Designing a minibinder against mycothiol acetyltransferase

The surface this binder covers on mycothiol acetyltransferase from Planctomycetia takes in the target's N-terminal segment, a strand near its C-terminus and a helical patch of mixed nonpolar and charged side chains. All structures and binding outcomes here are computed predictions, not measurements.

Target sequence: MAITYYKRLRMEIDLNGSALPRSLPEPLYWAPWDEPLLADHAEVKYLSFRSEIDAAVFPCLGDRYGCQRLMREIRRKPGFLPEATWLIAGPEGYVGTIQGVVDYGPIGAIQNVGVIPSYRGLGLGRALVDRALAGFIQAGLERAYLEVTAENRAAVQLYRSLGFRRAKTLYKAVDG

Starting binder, 78 residues: VEEQFKAKADELYDLIEKNARQTPEDRFERDQGFPVMFDEDSFKEFKALFDRIVAFQKEHGISDARARELLREVRDAR

Computed backbone of the complex, before any changes:
């Protein structure tokens, strides 16, 4: 009998300035939160994570209905923050998602950041995070955090480049 | 032997319930098993206890299938 475990990092950032909106490559554009977009957030989340390490860390991310349920849970959080919750839209549909909530402290909490595979390498992950941080600043927050799987080195390096610093080590045990 | 295994499993679930974090992702997975997230100190304690359970399992010839069944029985009785 065995378990698998994954090292995760809590990373934090100080929000001590105004964030400028990042331009998206044409023909991509920002879709602000709207209630009918809940299903689109869930679908982009599924398409972004189903082939990634985080689907092993959180099996619900590898399941389309799991992603729908997860997005409903995020939306129901008392601190759900529309200003920090965005889609990136393209000509064939939505290609990127981010969700932000206000947690105790208060502190901004980025939930999931997803870009579908065919749109990676265009700086969209960075653009999504910048947009969510701007939303937290607009809400009057002074700090934000996220959690990331340590083995996702590209994501860790991205967050460090944005000014996130490692604050805490966590472990996720998964039945193997 | 199986009652001793269950007693160790009960300690494991006590540790899970006392120390594990609950996220929306973990809530969904809790209904599917016991994957939970720990801080570093709680994880060391969890891993040490789990390793002792596996050692007991192997020492007494409890199959992986039976061990998983016993863990489920303990979880479901809580």
């Amino acid at each position: 009998m065995a378990i698998t475990y994954y090292k995760r990092l809590r990373m934090e950032i100080d929000l001590n300035g105004s964030a400028l909106p990042r331009s998206l490559p044409e023909p991509l554009y920002w879709a602000p939160w709207d209630e009918p977009l809940l299903a689109d957030h869930a679908e982009v989340k599924y398409l972004s994570f189903r082939s990634e390490i985080d689907a092993a860390v959180f099996p619900c991310l590898g399941d389309r209905y799991g992603c729908q349920r997860l997005m409903r849970e995020i939306r129901r959080k008392p601190g759900f923050l529309p200003e920090a919750t965005w889609l990136i839209a393209g000509p064939e549909g939505y290609v990127g998602t981010i969700q932000g909530v206000v947690d105790y402290g208060p502190i901004g909490a980025i939930q999931n950041v997803g870009v579908i595979p065919s749109y990676r390498g265009l700086g969209l992950g960075r653009a999504l995070v910048d947009r969510a941080l701007a939303g937290f600043i607009q809400a009057g927050l002074e700090r934000a955090y996220l959690e990331v799987t340590a083995e996702n080195r590209a994501a860790v390096q991205l967050y460090r480049s944005l000014g996130f610093r490692r604050a805490k080590t966590l472990y996720k045990a998964v039945d193997g | 032997v199986e009652e001793q295994f269950k007693a160790k499993a009960d300690e494991l679930y006590d540790l899970i319930e006392k120390n594990a974090r609950q996220t929306p992702e973990d809530r969904f997975e809790r209904d599917q098993g016991f994957p939970v997230m720990f801080d570093e100190d709680s994880f060391k304690e969890f891993k040490a206890l789990f390793d002792r359970i596996v050692a007991f399992q192997k020492e007494h010839g409890i199959s992986d299938a039976r061990a998983r069944e016993l863990l489920r029985e303990v979880r479901d009785a809580r």

The binder's second helix lies on the helical patch, its strand pairs with the target's at target Tyr171, and its third and fourth helices surround target Met1. Each candidate is compared with the parent sequence, meaning the best design up to that point.

Is the Met37 to Gln candidate expected to bind worse than the parent sequence?

Prediction: No, they're comparable. Met37, on the binder's strand, rests against target Arg8, Phe58, Leu170, Tyr171 and Lys172. Gln keeps the Lys172 contact and hydrogen bonds to target Arg8 and Glu147, which may offset the lost packing.

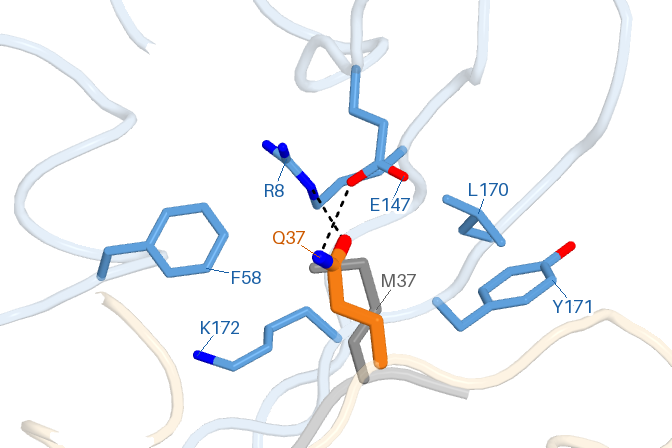
Met37 (gray) to Gln (orange), with target residues including Arg8, Glu147 and Lys172 in blue. The close-ups each come from a single predicted structure, whose polar contacts are dashed; some don't hold up in repeat predictions, and the text doesn't count them.

Does Arg27 to Glu make a better predicted binder than the parent sequence?

Prediction: No, they're on par. A salt bridge from the binder's second helix to target Glu73 gives way to two neighboring negative charges. That should be unfavorable, so the bridge seems to contribute little.

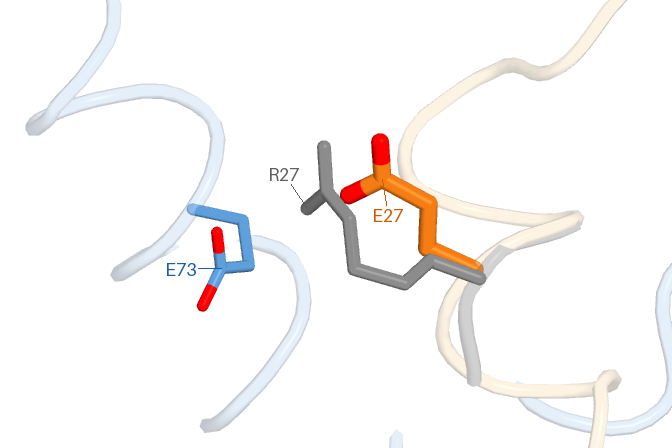
Arg27 to Glu beside target Glu73.

Would taking Met37 to Asp with Phe38 to Val improve modelled binding?

Prediction: No, a setback. Asp37 forms a salt bridge with target Arg8, but gives up methionine's packing and sits near the negative target Glu147. Val38 preserves the backbone hydrogen bond to target Tyr171. Since neutral Gln is tolerated at 37, the charge is a plausible cause, though neither swap is tested alone.

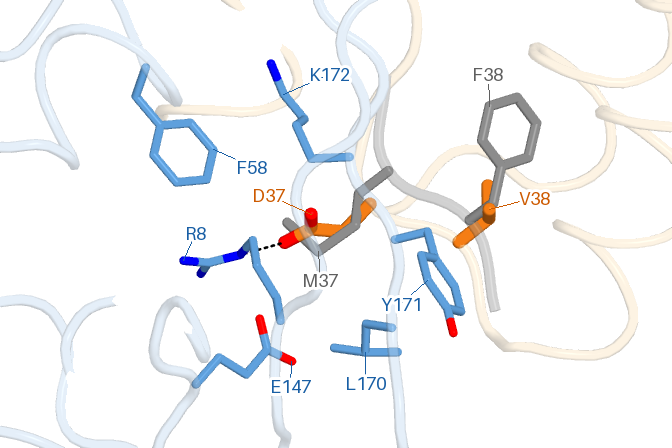
Met37 to Asp and Phe38 to Val, with target Arg8, Glu147 and Tyr171.

Is predicted binding worse with Pro24 to Asn and Ala67 to Glu?

Prediction: Yes, worse. In the second helix, Asn24 exchanges packing against target Glu73 and Lys77 for hydrogen bonds to Lys77 and Gln111. In the fourth, Glu67 bonds to the backbone of target Met1 while binder Asp64 stops doing so. The new bonds apparently fail to repay the losses, and either swap could be responsible.

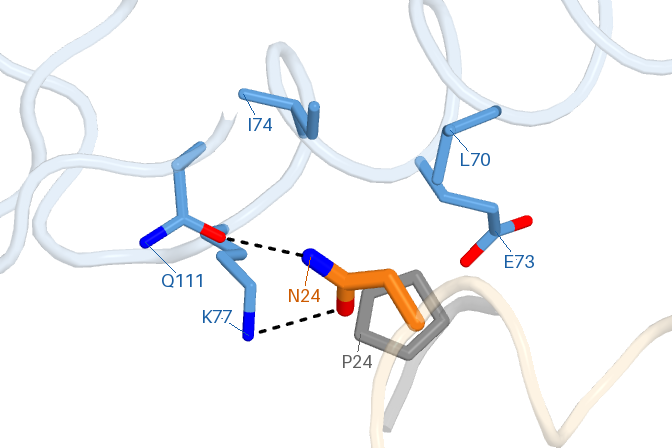
Pro24 to Asn among target Leu70, Glu73, Lys77 and Gln111.

Could you check whether Ala67 to Lys is predicted to beat the parent sequence?

Prediction: No, it's a poorer binder. Lys67 still touches target Met1, but binder Val54 and Leu71 lose that residue, and binder Phe50 loses target Ala2. A long, charged side chain probably crowds the nonpolar cluster around Met1, which also fits the Glu67 result.

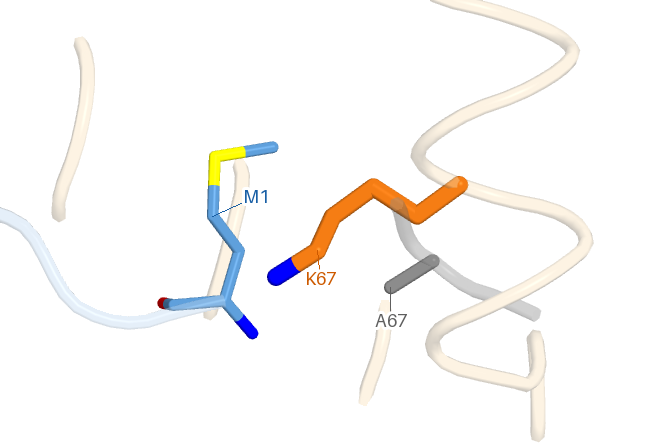
Ala67 to Lys next to target Met1.

Would adopting Glu25 to Gln and Asp39 to Glu raise the expected affinity?

Prediction: No, it's a lateral change. Gln25 lies against target Phe58, Cys60 and Leu70 just as Glu does, suggesting that shape matters more there than charge. On the strand, the longer Glu39 reaches target Leu170 and makes a salt bridge with Lys168, without evident benefit.

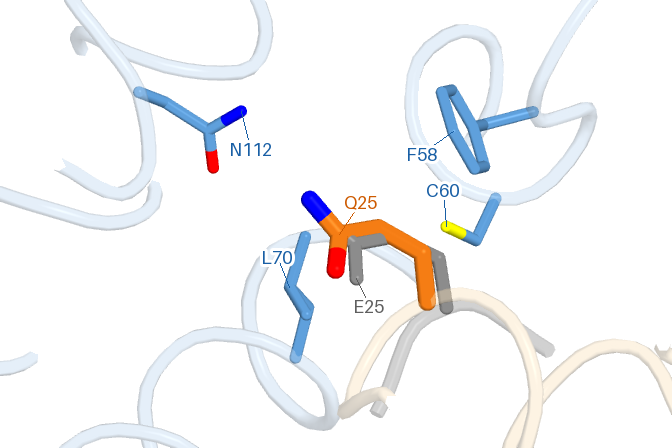
Glu25 to Gln with target Phe58, Cys60, Leu70 and Asn112.

Does the candidate with Asp31 to Lys and Phe43 to Asp bind worse in the model?

Prediction: Yes, far worse. In the parent sequence, loop residue Asp31 has no consistent target partner, while Phe43 in the third helix nestles against target Tyr5 and Tyr171. The candidate cannot be placed reliably, so its contacts are unknown. Putting a charge into that aromatic cluster is the likelier cause, but the swaps are not separated.

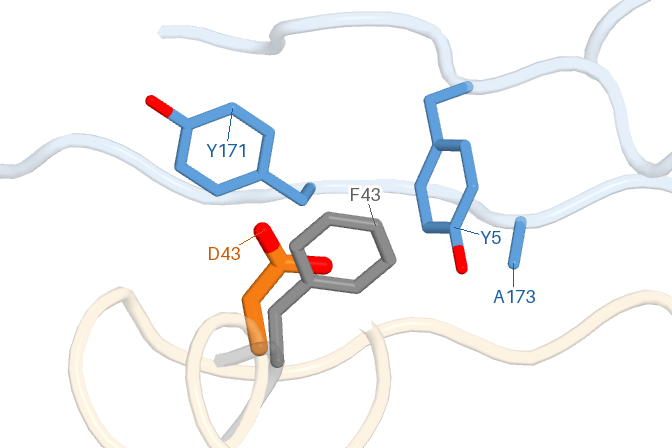
Phe43 to Asp with target Tyr5, Tyr171 and Ala173.

Is the version with Glu29 to Ile and Met37 to Leu a better predicted binder?

Prediction: No, they're on par. Ile29 keeps target Pro59 but loses Phe58 and the salt bridge to Lys172. Leu37 retains only target Leu170 and Lys172. The reduced contacts do not explain why the candidate holds level.

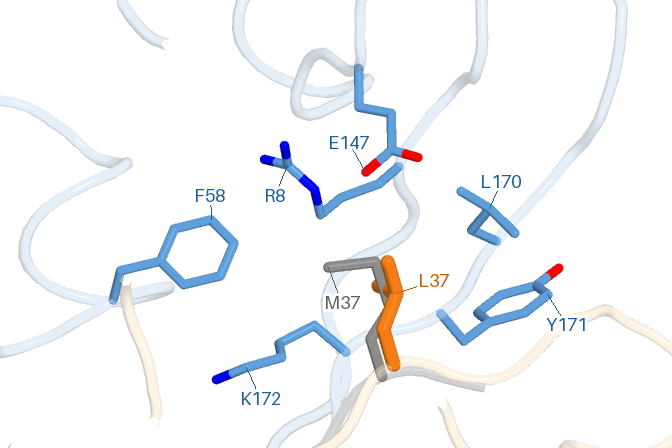
Met37 to Leu with target Arg8, Phe58, Leu170 and Lys172.

Would moving to Arg21 to Ile with Phe28 to Val improve computed binding?

Prediction: Yes, a large improvement, and this becomes the parent sequence. Loop residue 21 loses its salt bridge to target Glu147 and only grazes Leu170. In the second helix, Val28 keeps target Cys60 and Arg69, leaves Gly66 and gains Leu70 and Glu73. The smaller side chain may seat the helix better, although the credit cannot be divided between the swaps.

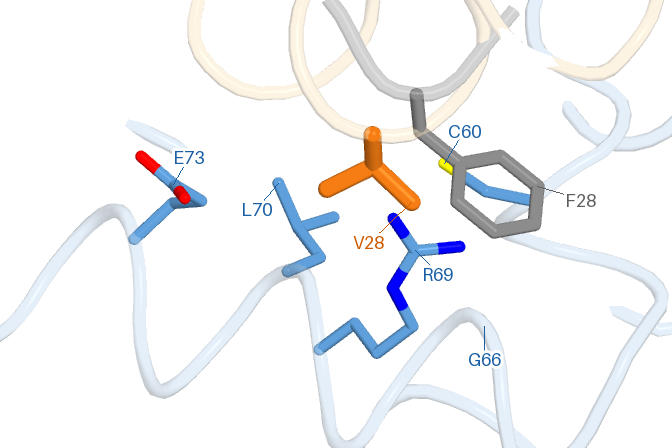
Phe28 to Val with target Cys60, Gly66, Arg69, Leu70 and Glu73.

Are Val28 to Trp and Glu29 to Met together expected to weaken binding?

Prediction: Yes, greatly. Trp28 holds only target Arg69, losing Cys60, Leu70 and Glu73. Met29 keeps only target Pro59, and the hydrogen bond to the Cys60 backbone and salt bridge to Lys172 disappear. Because an earlier candidate tolerates losing Glu29, bulk at 28 is the stronger suspect, though unproven.

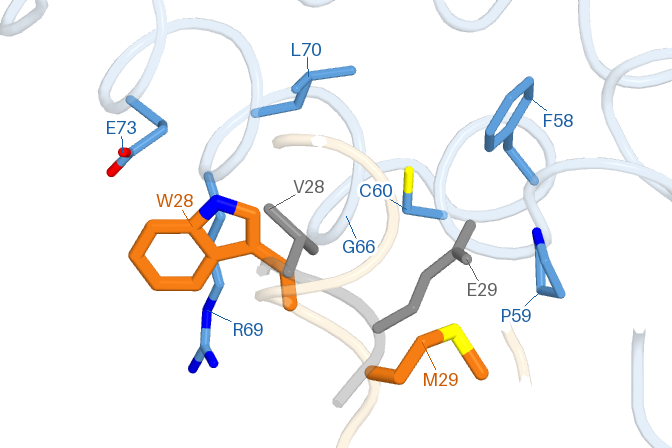
Val28 to Trp and Glu29 to Met, with target Pro59, Cys60, Arg69 and Leu70.

Do Phe38 to Ile and Phe43 to Tyr give a better modelled binder?

Prediction: No, they're on par. Ile38 keeps the backbone bond to target Tyr171 and adds packing against it. Tyr43 meets target Tyr5 and Tyr171 as Phe does, suggesting that either aromatic ring serves.

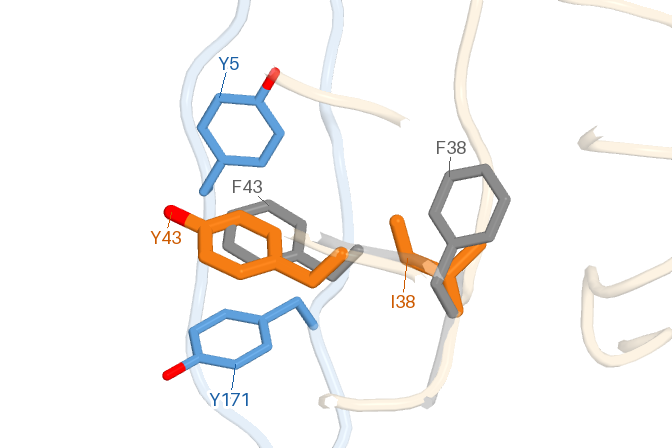
Phe38 to Ile and Phe43 to Tyr beside target Tyr5 and Tyr171.

Would replacing the parent sequence with the Gln32 to Leu candidate help predicted binding?

Prediction: No, a setback. Gln32, in a binder loop, just brushes target Pro59, and Leu finds no lasting partner. Elsewhere, binder Asp31 comes near the like-charged target Asp175, and binder Phe46 loses target Tyr5. A shifted loop may be involved, as the direct contacts explain little.

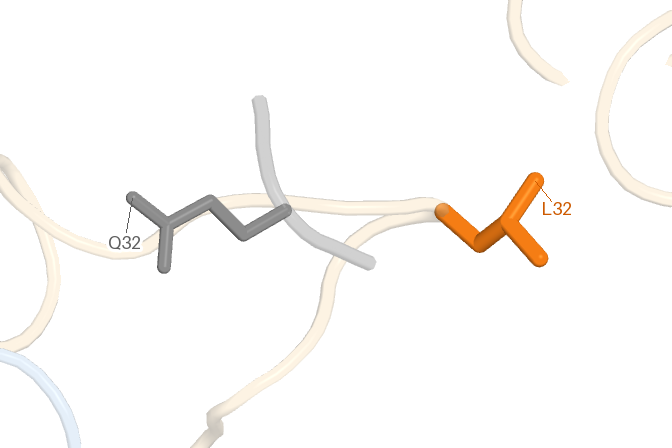
Gln32 to Leu, with the old binder laid onto the new pose and no target residue close enough to draw.

Is Val54 to Leu predicted to bind worse than the parent sequence?

Prediction: No, they're comparable. Both side chains reach target Met1 from the third helix. Some neighboring contacts drop away, including binder Gln57's hydrogen bond to the Met1 backbone, but the site appears to accept a slightly larger nonpolar residue.

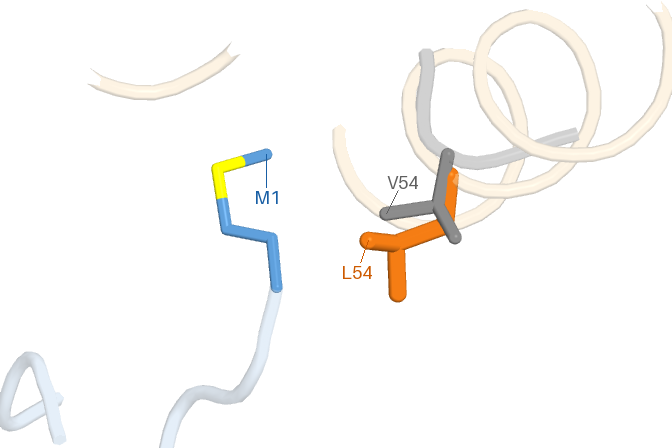
Val54 to Leu next to target Met1.

Could you tell me whether Asp26 to Thr with Pro35 to Asn is expected to bind better?

Prediction: Yes, it's the better binder, and both swaps are carried forward. Thr26, in the second helix, gives up a salt bridge to target Lys172. Asn35, like Pro, only skims the target, but its loop neighbor Phe34 gains backbone hydrogen bonds with target Asp175. Removing proline's rigid ring may let the loop form them, though neither swap is isolated.

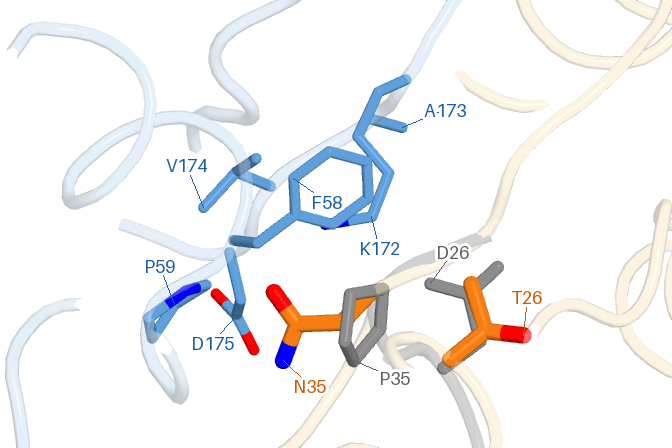
Asp26 to Thr and Pro35 to Asn, with target Pro59, Lys172, Ala173 and Asp175.

Would Glu40 to Lys improve our computed hit?

Prediction: No, it's a lateral change. Either residue leans on target Tyr171 from the third helix. The contact probably uses the hydrocarbon stretch that both side chains share, whatever the charge at the tip.

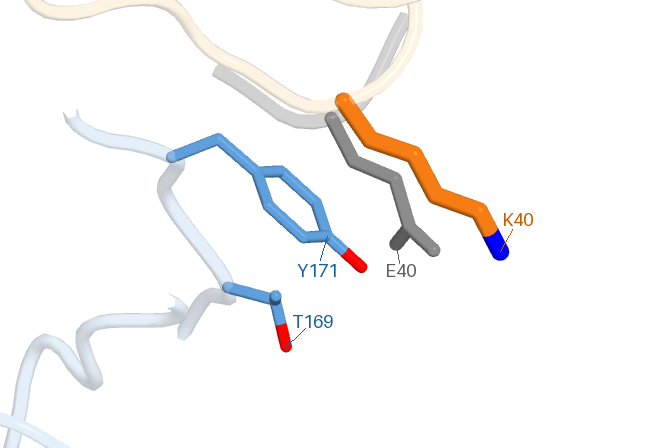
Glu40 to Lys with target Thr169 and Tyr171.

Is the Phe34 to Leu candidate worse at binding in the model?

Prediction: No, it's better, and it becomes the parent sequence. Loop residue 34 leaves target Ile3 and settles against Asp175, keeping its backbone bonds there. Binder Asn35 gains a hydrogen bond to the backbone of target Asp175, and binder Arg68 gains one to that of target Ala2. The smaller Leu may let the loop fit more closely.

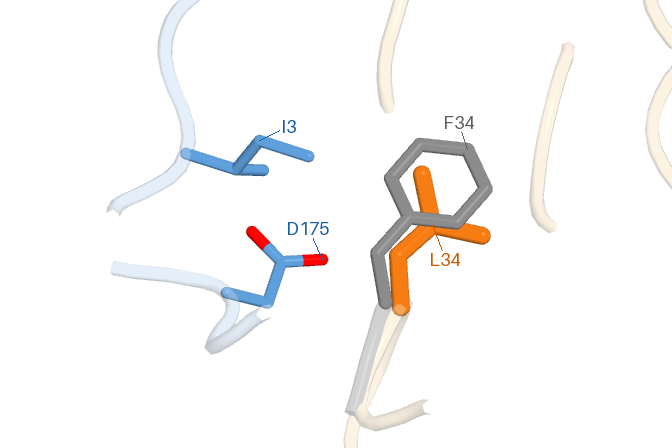
Phe34 to Leu with target Ile3 and Asp175.

Is the Ile53 to Val version a better predicted binder than the parent sequence?

Prediction: No, they're on par. This third-helix position has only glancing contact with target Met1 either way, so trimming one carbon probably changes little.

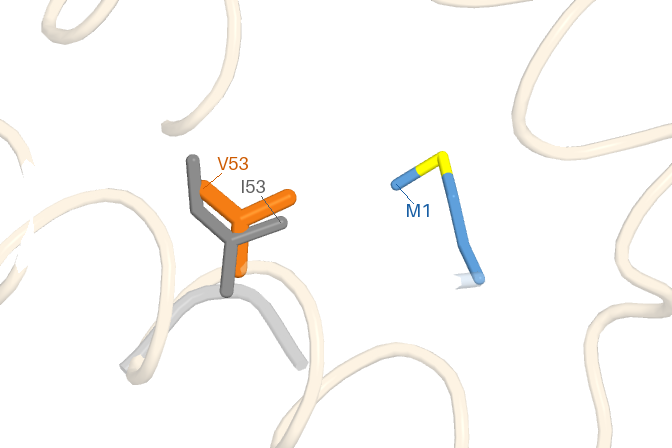
Ile53 to Val near target Met1.

The best design overall carries Arg21 to Ile, Asp26 to Thr, Phe28 to Val, Phe34 to Leu and Pro35 to Asn. It is predicted to bind far better than the start, with a confidently modelled interface.

Final binder: VEEQFKAKADELYDLIEKNAIQTPETRVERDQGLNVMFDEDSFKEFKALFDRIVAFQKEHGISDARARELLREVRDAR

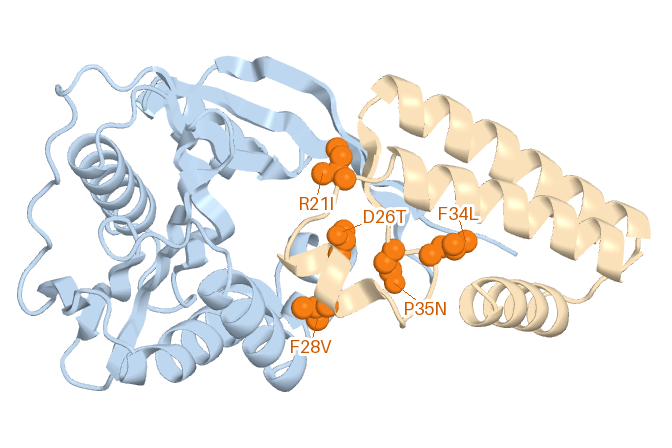
The final complex, with the target pale blue, the binder pale orange and side chains that differ from the start as orange spheres.

So what does this target want from a binder? At the helical patch, the predictions favor a compact nonpolar Val28 against target Cys60, Arg69 and Leu70, introduced together with Ile21. Binder position 25 accepts Glu or Gln. Along the target strand, they favor backbone pairing from binder 36 and 38, an uncharged residue at 37, and a loop with Leu34 and Asn35 (introduced with Thr26) that hydrogen bonds to target Asp175.

They also favor an aromatic ring at binder 43 against target Tyr5 and Tyr171, with binder Phe46 and Phe50 covering target Ile3. Around target Met1, the preferred lining is nonpolar: Val or Leu at 54, a small Ala67 and Leu71.

The predictions argue against Lys67 and Leu32 and, less certainly because they come in pairs of swaps, against a bulky ring at 28, Asp at 37 or 43, Asn24 and Glu67. Salt bridges are a poor guide here, since several are lost in candidates whose predicted binding holds or improves.